# Reading a minibinder interface on a DUF4160 protein

The surface this binder covers lies on a bacterial DUF4160 domain-containing protein. It is mostly helical, mixes hydrophobic and polar side chains, and is bordered by a short strand and the C-terminal tail.

Target sequence: MKYLLCHICYYIKCKEIEIKEVKDMPEICRFRGIIISINWNDHNPPHFRATYSDYEVSVDILNLEVRDGKFPNLQLKMLLGWAAFHQIELLENWELARENKTLFKIEPLR

Starting minibinder, 82 residues: ESFEEQLKRRAKRRLKYARWGLAFMFPKKKRKKFEKILKKKLKKRVKKIIKKKPKTRKERKEAMRELFRAFREILEEFRKLA

In silico complex, binder last:
């Protein structure tokens, strides 16, 4: 009984951790209601995700183009403007995420 | 579209996005000054890259990375003045 309860708790905890990691993409920057994150071990080409309110977008880092999703016009300009200033840090975080290494926070838009 | 045209198109797009970033970071007077500097320096760098006549896929990849590096270096100078 004691061993069985510990086994079940272990499985539940591992499942919660796994779900949390998939759901909680590492946040690398936040400003003006925009949250920017990079998925762990994702496929090329390098990209990041951003959310604002109920909107979500995926952006190609190399080309600085929206891959998927939609953002309001003002927030998209802020996002792409910020990304242009931080393109190298975005690529560095992408490589770290591919290697499952700790990501670093990027300076927000003023 | 030739590689030279691609390089110029990507440089123009980077200039556009940098203008948006400058608009949120600096007051109007400084923003316009930095836009002029960025445009001039980026155009000069694009000309230098084109003179190297990159032909192989590896050379073209390196040329694009050189453009990105030049762009970043210029924007870092502007950030120091913020």
């Amino acid at each position: 009984m004691k061993y069985l309860l510990c086994h079940i708790c272990y499985y539940i905890k591992c499942k919660e951790i796994e779900i949390k990691e998939v759901k909680d993409m590492p946040e690398i920057c936040r400003f003006r209601g925009i949250i920017i994150s990079i998925n762990w071990n994702d496929h090329n080409p390098p990209h990041f995700r951003a959310t604002y309110s109920d909107y979500e977008v995926s952006v190609d880092i190399l080309n600085l183009e929206v891959r998927d999703g939609k953002f309001p016009n003002l927030q998209l300009k802020m996002l792409l403007g910020w990304a242009a200033f931080h393109q190298i840090e975005l690529l560095e975080n992408w490589e770290l995420a591919r290697e499952n290494k700790t990501l670093f926070k990027i300076e927000p838009l003023r | 579209e030739s590689f030279e045209e691609q390089l110029k198109r990507r440089a123009k797009r980077r200039l556009k996005y940098a203008r948006w970033g400058l608009a949120f970071m600096f007051p109007k007077k400084k923003r316009k000054k930095f836009e002029k500097i960025l445009k001039k320096k980026l155009k000069k760098r694009v000309k230098k890259i084109i003179k190297k006549k990159p032909k192989t896929r590896k050379e073209r990849k390196e040329a694009m990375r050189e453009l990105f590096r030049a762009f970043r270096e210029i924007l870092e100078e502007f950030r120091k003045l913020a």

Every structure and outcome here comes from comparing computed models of the complex, and none is measured. Each design mutates the parent sequence, meaning the best binder so far.

## Helices 1 and 3 against the target's helical face

Q: Binder F24, in helix 1, nestles among target L74, K77, M78 and L109. Binder R79, in helix 3, touches target F85 and forms a salt bridge with E89. Does F24V/R79N gain or lose predicted affinity?

A: It loses a great deal, and no reliable pose emerges. Valine may underfill the patch and asparagine cannot keep the salt bridge, but the effects are not separable.

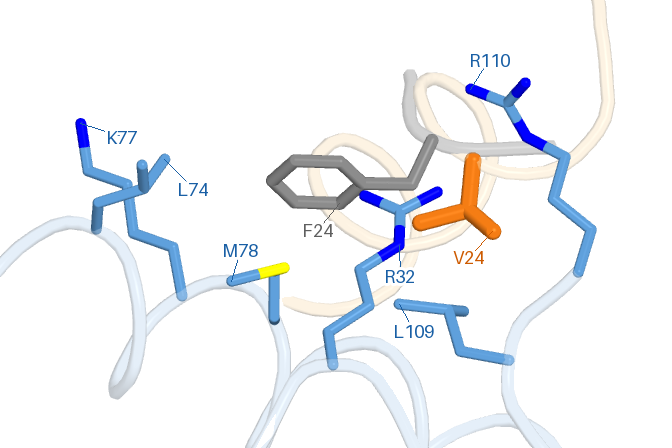
F24V overlaid on the parent pose near target L74, K77, M78 and L109, with the old side chain gray, the new one orange and target residues blue. These views use one predicted model apiece and draw its polar contacts as dashes; the discussion ignores those that don't recur across predictions.

Q: Binder L75 rests on target A84 and F85, while F24 fills the patch around target M78. Is F24W/L75F expected to increase affinity?

A: No, a decrease is expected, and the binder's placement is uncertain. Either larger side chain could crowd the interface.

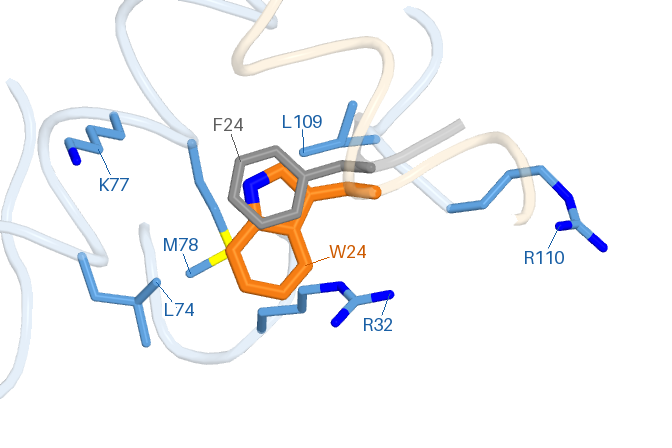
F24W beside target L74, K77, M78 and L109.

Q: Binder F26, in a loop, has no lasting target contact, and R72 leans on target I88. Would you call F26G/R72K a gain or a loss?

A: Seemingly a loss of predicted affinity, with no trustworthy pose to explain it. Glycine might loosen the loop, or lysine might fit less well.

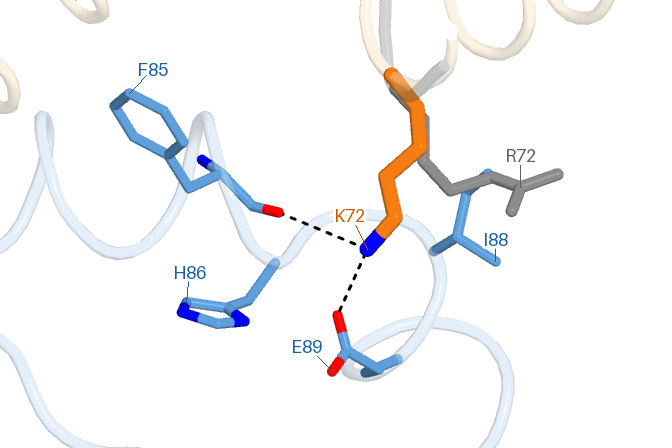
R72K near target F85, H86, I88 and E89.

## The strand edge and the neighboring helices

Q: Binder R13 lies against target E65 in a salt bridge, and F68, in helix 3, grazes target L62. Does R13K/F68L gain or lose affinity?

A: It gains greatly in the prediction and becomes the parent sequence. K13 keeps the salt bridge and adds a hydrogen bond to the backbone of target N63, while L68 meets target Q87. Binder R14 also reaches target Q87 and binder A18 settles on target F85, although binder R79 loses its salt bridge. The helices may sit better, but neither mutation can take sole credit.

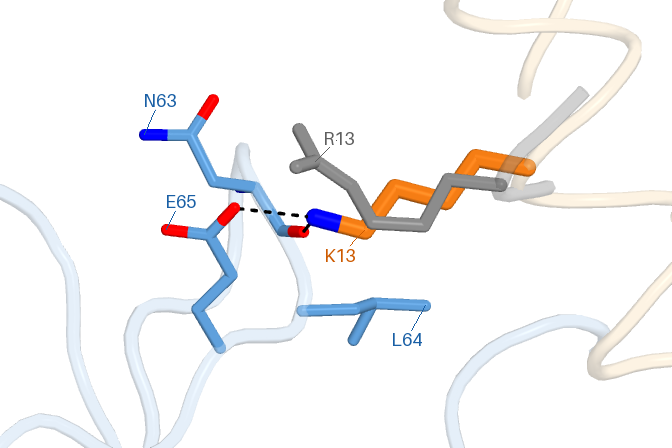
R13K beside target N63, L64 and E65.

Q: Binder R14 now hydrogen-bonds to target Q87 and the backbone of L62. Is R14E expected to increase affinity?

A: No, a large decrease is expected, without a dependable pose. Glutamate cannot donate those bonds, and its negative charge may be unwelcome near a backbone carbonyl.

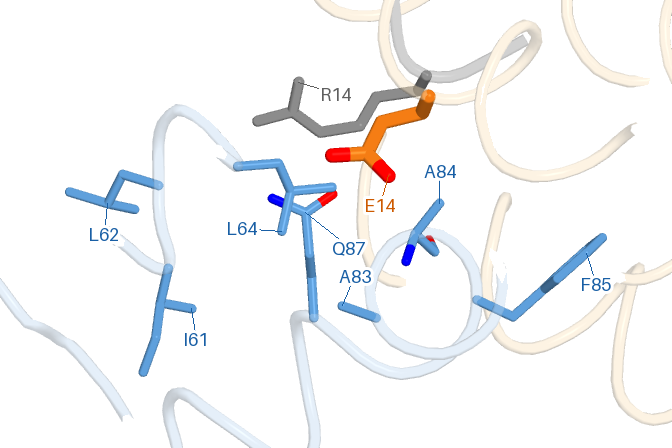
R14E overlaid on the parent pose near target L62, L64 and Q87.

Q: Binder R79 now touches target E107 and hydrogen-bonds to the backbone of P108, while R14 links target L62 and Q87. In your view, is R14K/R79D a gain or a loss?

A: A large loss, as modelled. K14 keeps only the bond to target Q87, and D79 merely brushes target R110. Weaker anchoring at either end could be responsible.

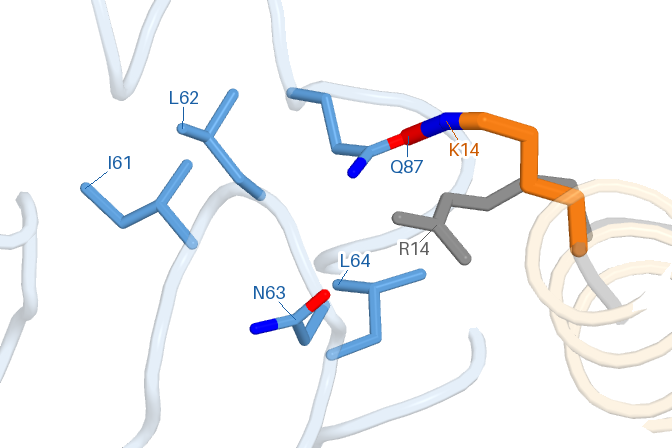
R14K near target L62, N63, L64 and Q87.

Q: Binder F24 occupies the patch around target M78, its backbone bonded to target R32, and F71 skims target A84 and F85. Does F24L/F71I gain or lose affinity?

A: Predicted affinity falls steeply, and the pose is unresolved. Leucine may be a poor substitute for the flat ring at position 24, though F71I could contribute.

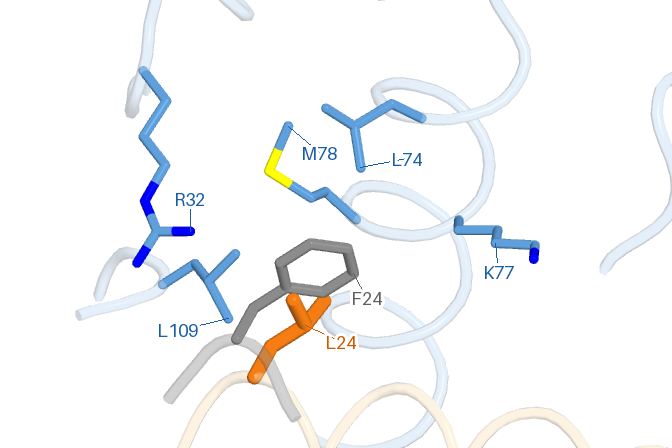
F24L among target R32, L74, K77, M78 and L109.

Q: Binder R14 bonds to target L62 and Q87, and R79 to target P108. Should we expect R14M/R79A to raise affinity?

A: No, expect a large drop. No convincing complex forms in the model, perhaps because neither new side chain can supply those hydrogen bonds.

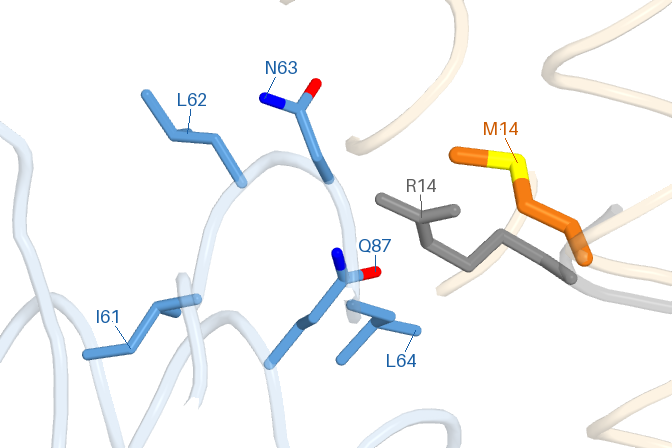
R14M near target L62, L64 and Q87.

## Around target F85 and Q87

Q: Binder M25, late in helix 1, lies against target F85 and L109. Would you judge M25E a gain or a loss?

A: A large predicted gain, so it joins R13K/F68L in the parent sequence. E25 rests against target R110, which binder R79 now touches too. An acid plausibly suits this positively charged neighbor, although no salt bridge is seen.

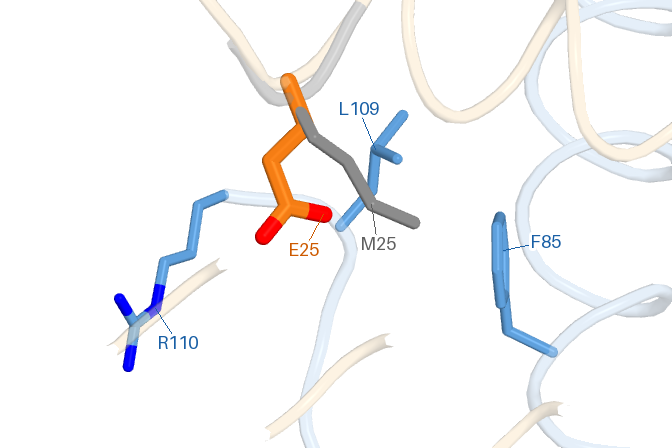
M25E beside target F85, L109 and R110.

Q: Binder L75 sits on target F85. Does L75H gain or lose affinity?

A: Neither; predicted affinity is about unchanged, and the parent sequence stays. H75 also sits on target F85, suggesting that its ring can stand in for leucine.

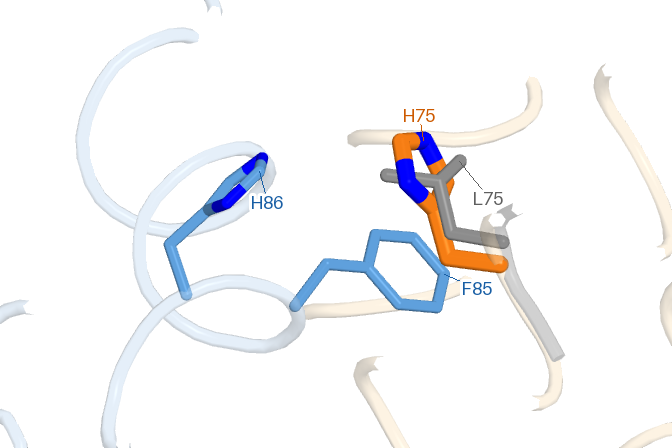
L75H next to target F85 and H86.

Q: Binder F26 still has no stable partner on the target, and L68 touches target Q87. Is F26Y/L68F expected to increase affinity?

A: No, a large decrease is expected. Y26 stays unengaged and F68 still touches target Q87, but binder R10 loses a bond to target L62, and binder A18 slips off target F85. The local contacts do not explain that shift.

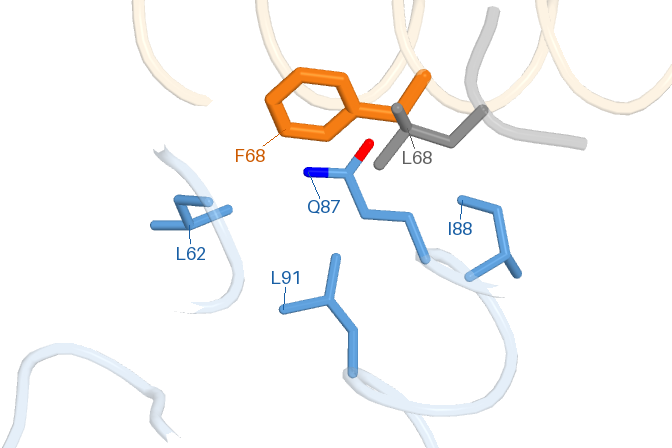
L68F near target L62, Q87, I88 and L91.

Q: With binder L68 on target Q87 and L75 on target F85, would you call L68F/L75H a gain or a loss?

A: Seemingly a wash in the prediction, so it is not kept. F68 spreads across target L62, Q87, I88 and L91, and H75 stays on target F85. Phenylalanine appears tolerable here, casting suspicion on F26Y in the previous design.

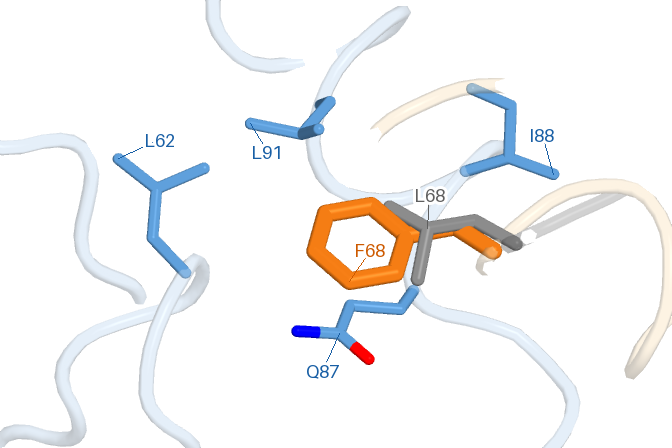
L68F with target L62, Q87, I88 and L91.

Q: Binder A18 presses its methyl group against target F85. Does A18G gain or lose affinity?

A: It loses heavily in the model. G18 only skims target A84 and F85, and binder R10 and F24 lose hydrogen bonds to the target. The methyl probably helps seat helix 1, which glycine may also destabilize.

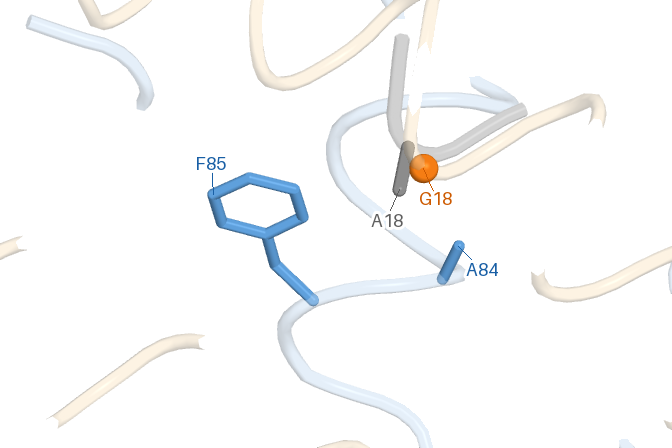
A18G facing target A84 and F85.

Q: Binder R14 lies along target N63 and L64 and bonds to L62 and Q87, while binder L68 touches target Q87. Is R14A/L68F expected to increase affinity?

A: Yes, an increase is expected, and this becomes the parent sequence. A14 makes little contact, while F68 covers target L62, Q87, I88 and L91. Binder R9 gains a bond to target N63, and binder R10 trades its bond to target L62 for packing. Arginine is thus dispensable at position 14 in this setting, perhaps because alanine leaves room for the ring, though R14A is not tested alone.

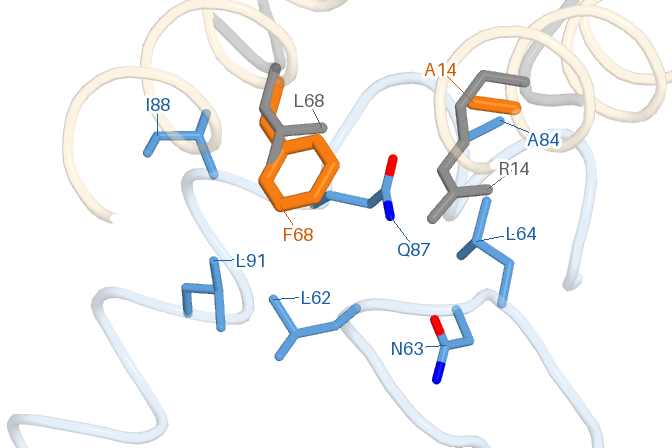
R14A and L68F near target L62, L64, Q87, I88 and L91.

Q: Binder A18 remains tucked against target F85. Do you read A18I as a gain or a loss?

A: A large computed loss, with no credible pose. Isoleucine is probably too bulky; together with A18G, this suggests a space sized for a methyl group.

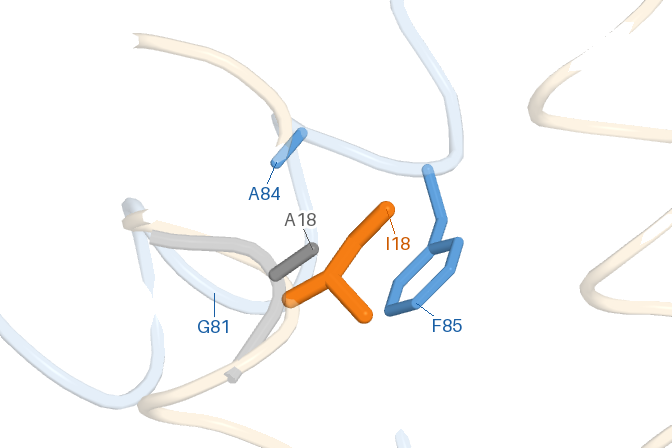
A18I overlaid on the parent pose near target G81, A84 and F85.

## The target's tail and the hydrophobic patches

Q: Binder E25 rests against target R110. Does E25W gain or lose affinity?

A: It loses much of its predicted affinity. W25 turns to target F85, and binder F24 loses hold of target L74 and K77. The bulky ring may displace its neighbor, besides giving up a favorable charge.

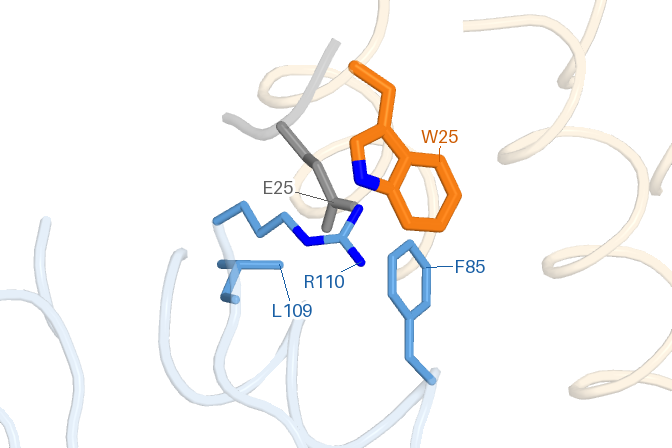
E25W beside target F85, L109 and R110.

Q: Binder A18 meets target F85, and F68 covers target L62, Q87, I88 and L91. Is A18E/F68V expected to improve binding?

A: No, it is expected to be far weaker, and the binder cannot be placed reliably. A charge in a tight space and a shrunken side chain at position 68 are both plausible causes.

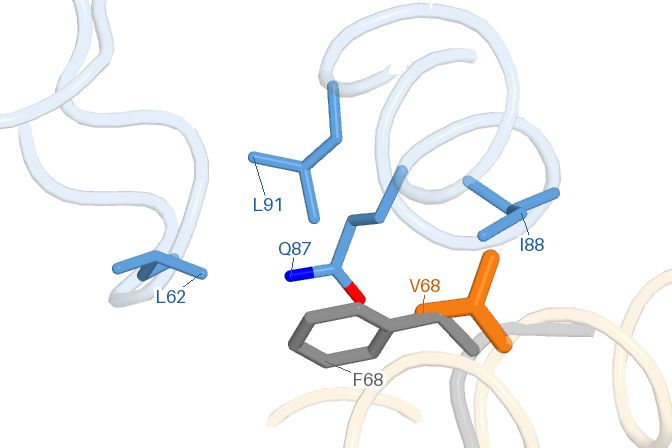
F68V overlaid on the parent pose near target L62, Q87, I88 and L91.

Q: Binder E25 and R79 both touch target R110, and R79 bonds to the backbone of target P108. Would you call E25Q/R79E a gain or a loss?

A: Seemingly a large loss of predicted affinity. Q25 contacts target L109 and R110, but E79 finds no lasting partner, and binder R72 loses a salt bridge to target E89. Either the missing charge at position 25 or the missing backbone bond could matter.

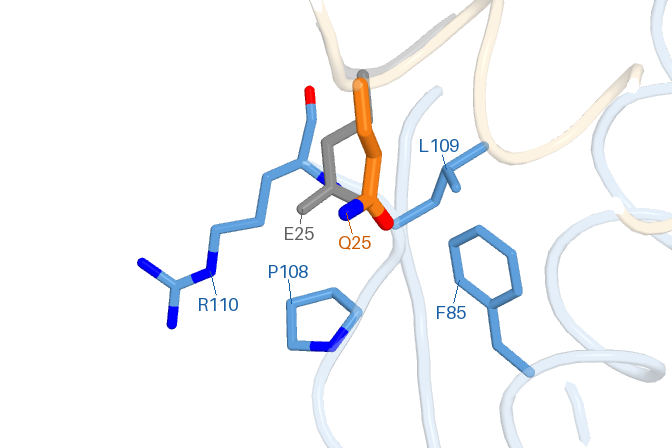
E25Q near target F85, P108, L109 and R110.

Q: Binder W20 lies on target K77 and L80, while F24 covers target L74, K77, M78 and L109. Does W20Q/F24W gain or lose affinity?

A: It loses sharply in the prediction, leaving the pose in doubt. Glutamine gives up a broad hydrophobic surface, and tryptophan may overfill position 24.

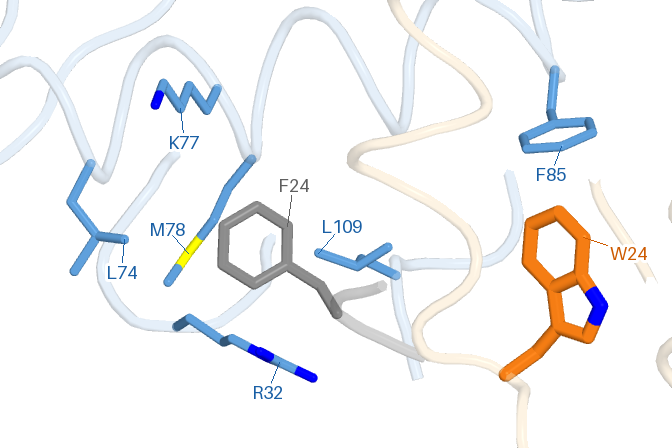
F24W overlaid on the parent pose near target L74, K77, M78 and L109.

## What this target wants from a binder

The best design overall comes from R14A/L68F. Since position 68 returns to phenylalanine, it differs from the start by R13K/R14A/M25E. It is predicted to bind far better than the start, with a confidently modelled interface.

Final sequence: ESFEEQLKRRAKKALKYARWGLAFEFPKKKRKKFEKILKKKLKKRVKKIIKKKPKTRKERKEAMRELFRAFREILEEFRKLA

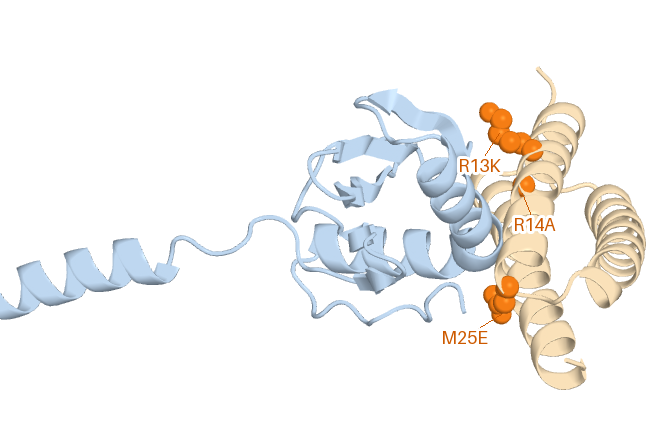
The whole final complex, with the target pale blue, the binder pale orange and the side chains that differ from the start as orange spheres.

The predictions favor a hydrophobic center, with binder A18, L22, L38, F71 and L75 around target F85. Position 18 prefers alanine to glycine or isoleucine, whereas position 75 accepts histidine. Binder Y17, W20 and F24 lay aromatic rings across target L64, L80, K77 and M78. Every design replacing F24 fares worse, though each carries a second mutation. Near target Q87, the favored pairing is a small binder A14 with an aromatic F68.

At the rim, the predictions favor polar partners: binder K13 at target E65, E25 beside target R110, R79 reaching the backbone of target P108, and basic K61, R65 and R72 facing target E95 and E89. They argue against glutamate at binder position 14 and tryptophan at 25 and, on the weaker evidence of paired mutations, against replacing binder W20, F26 or R79.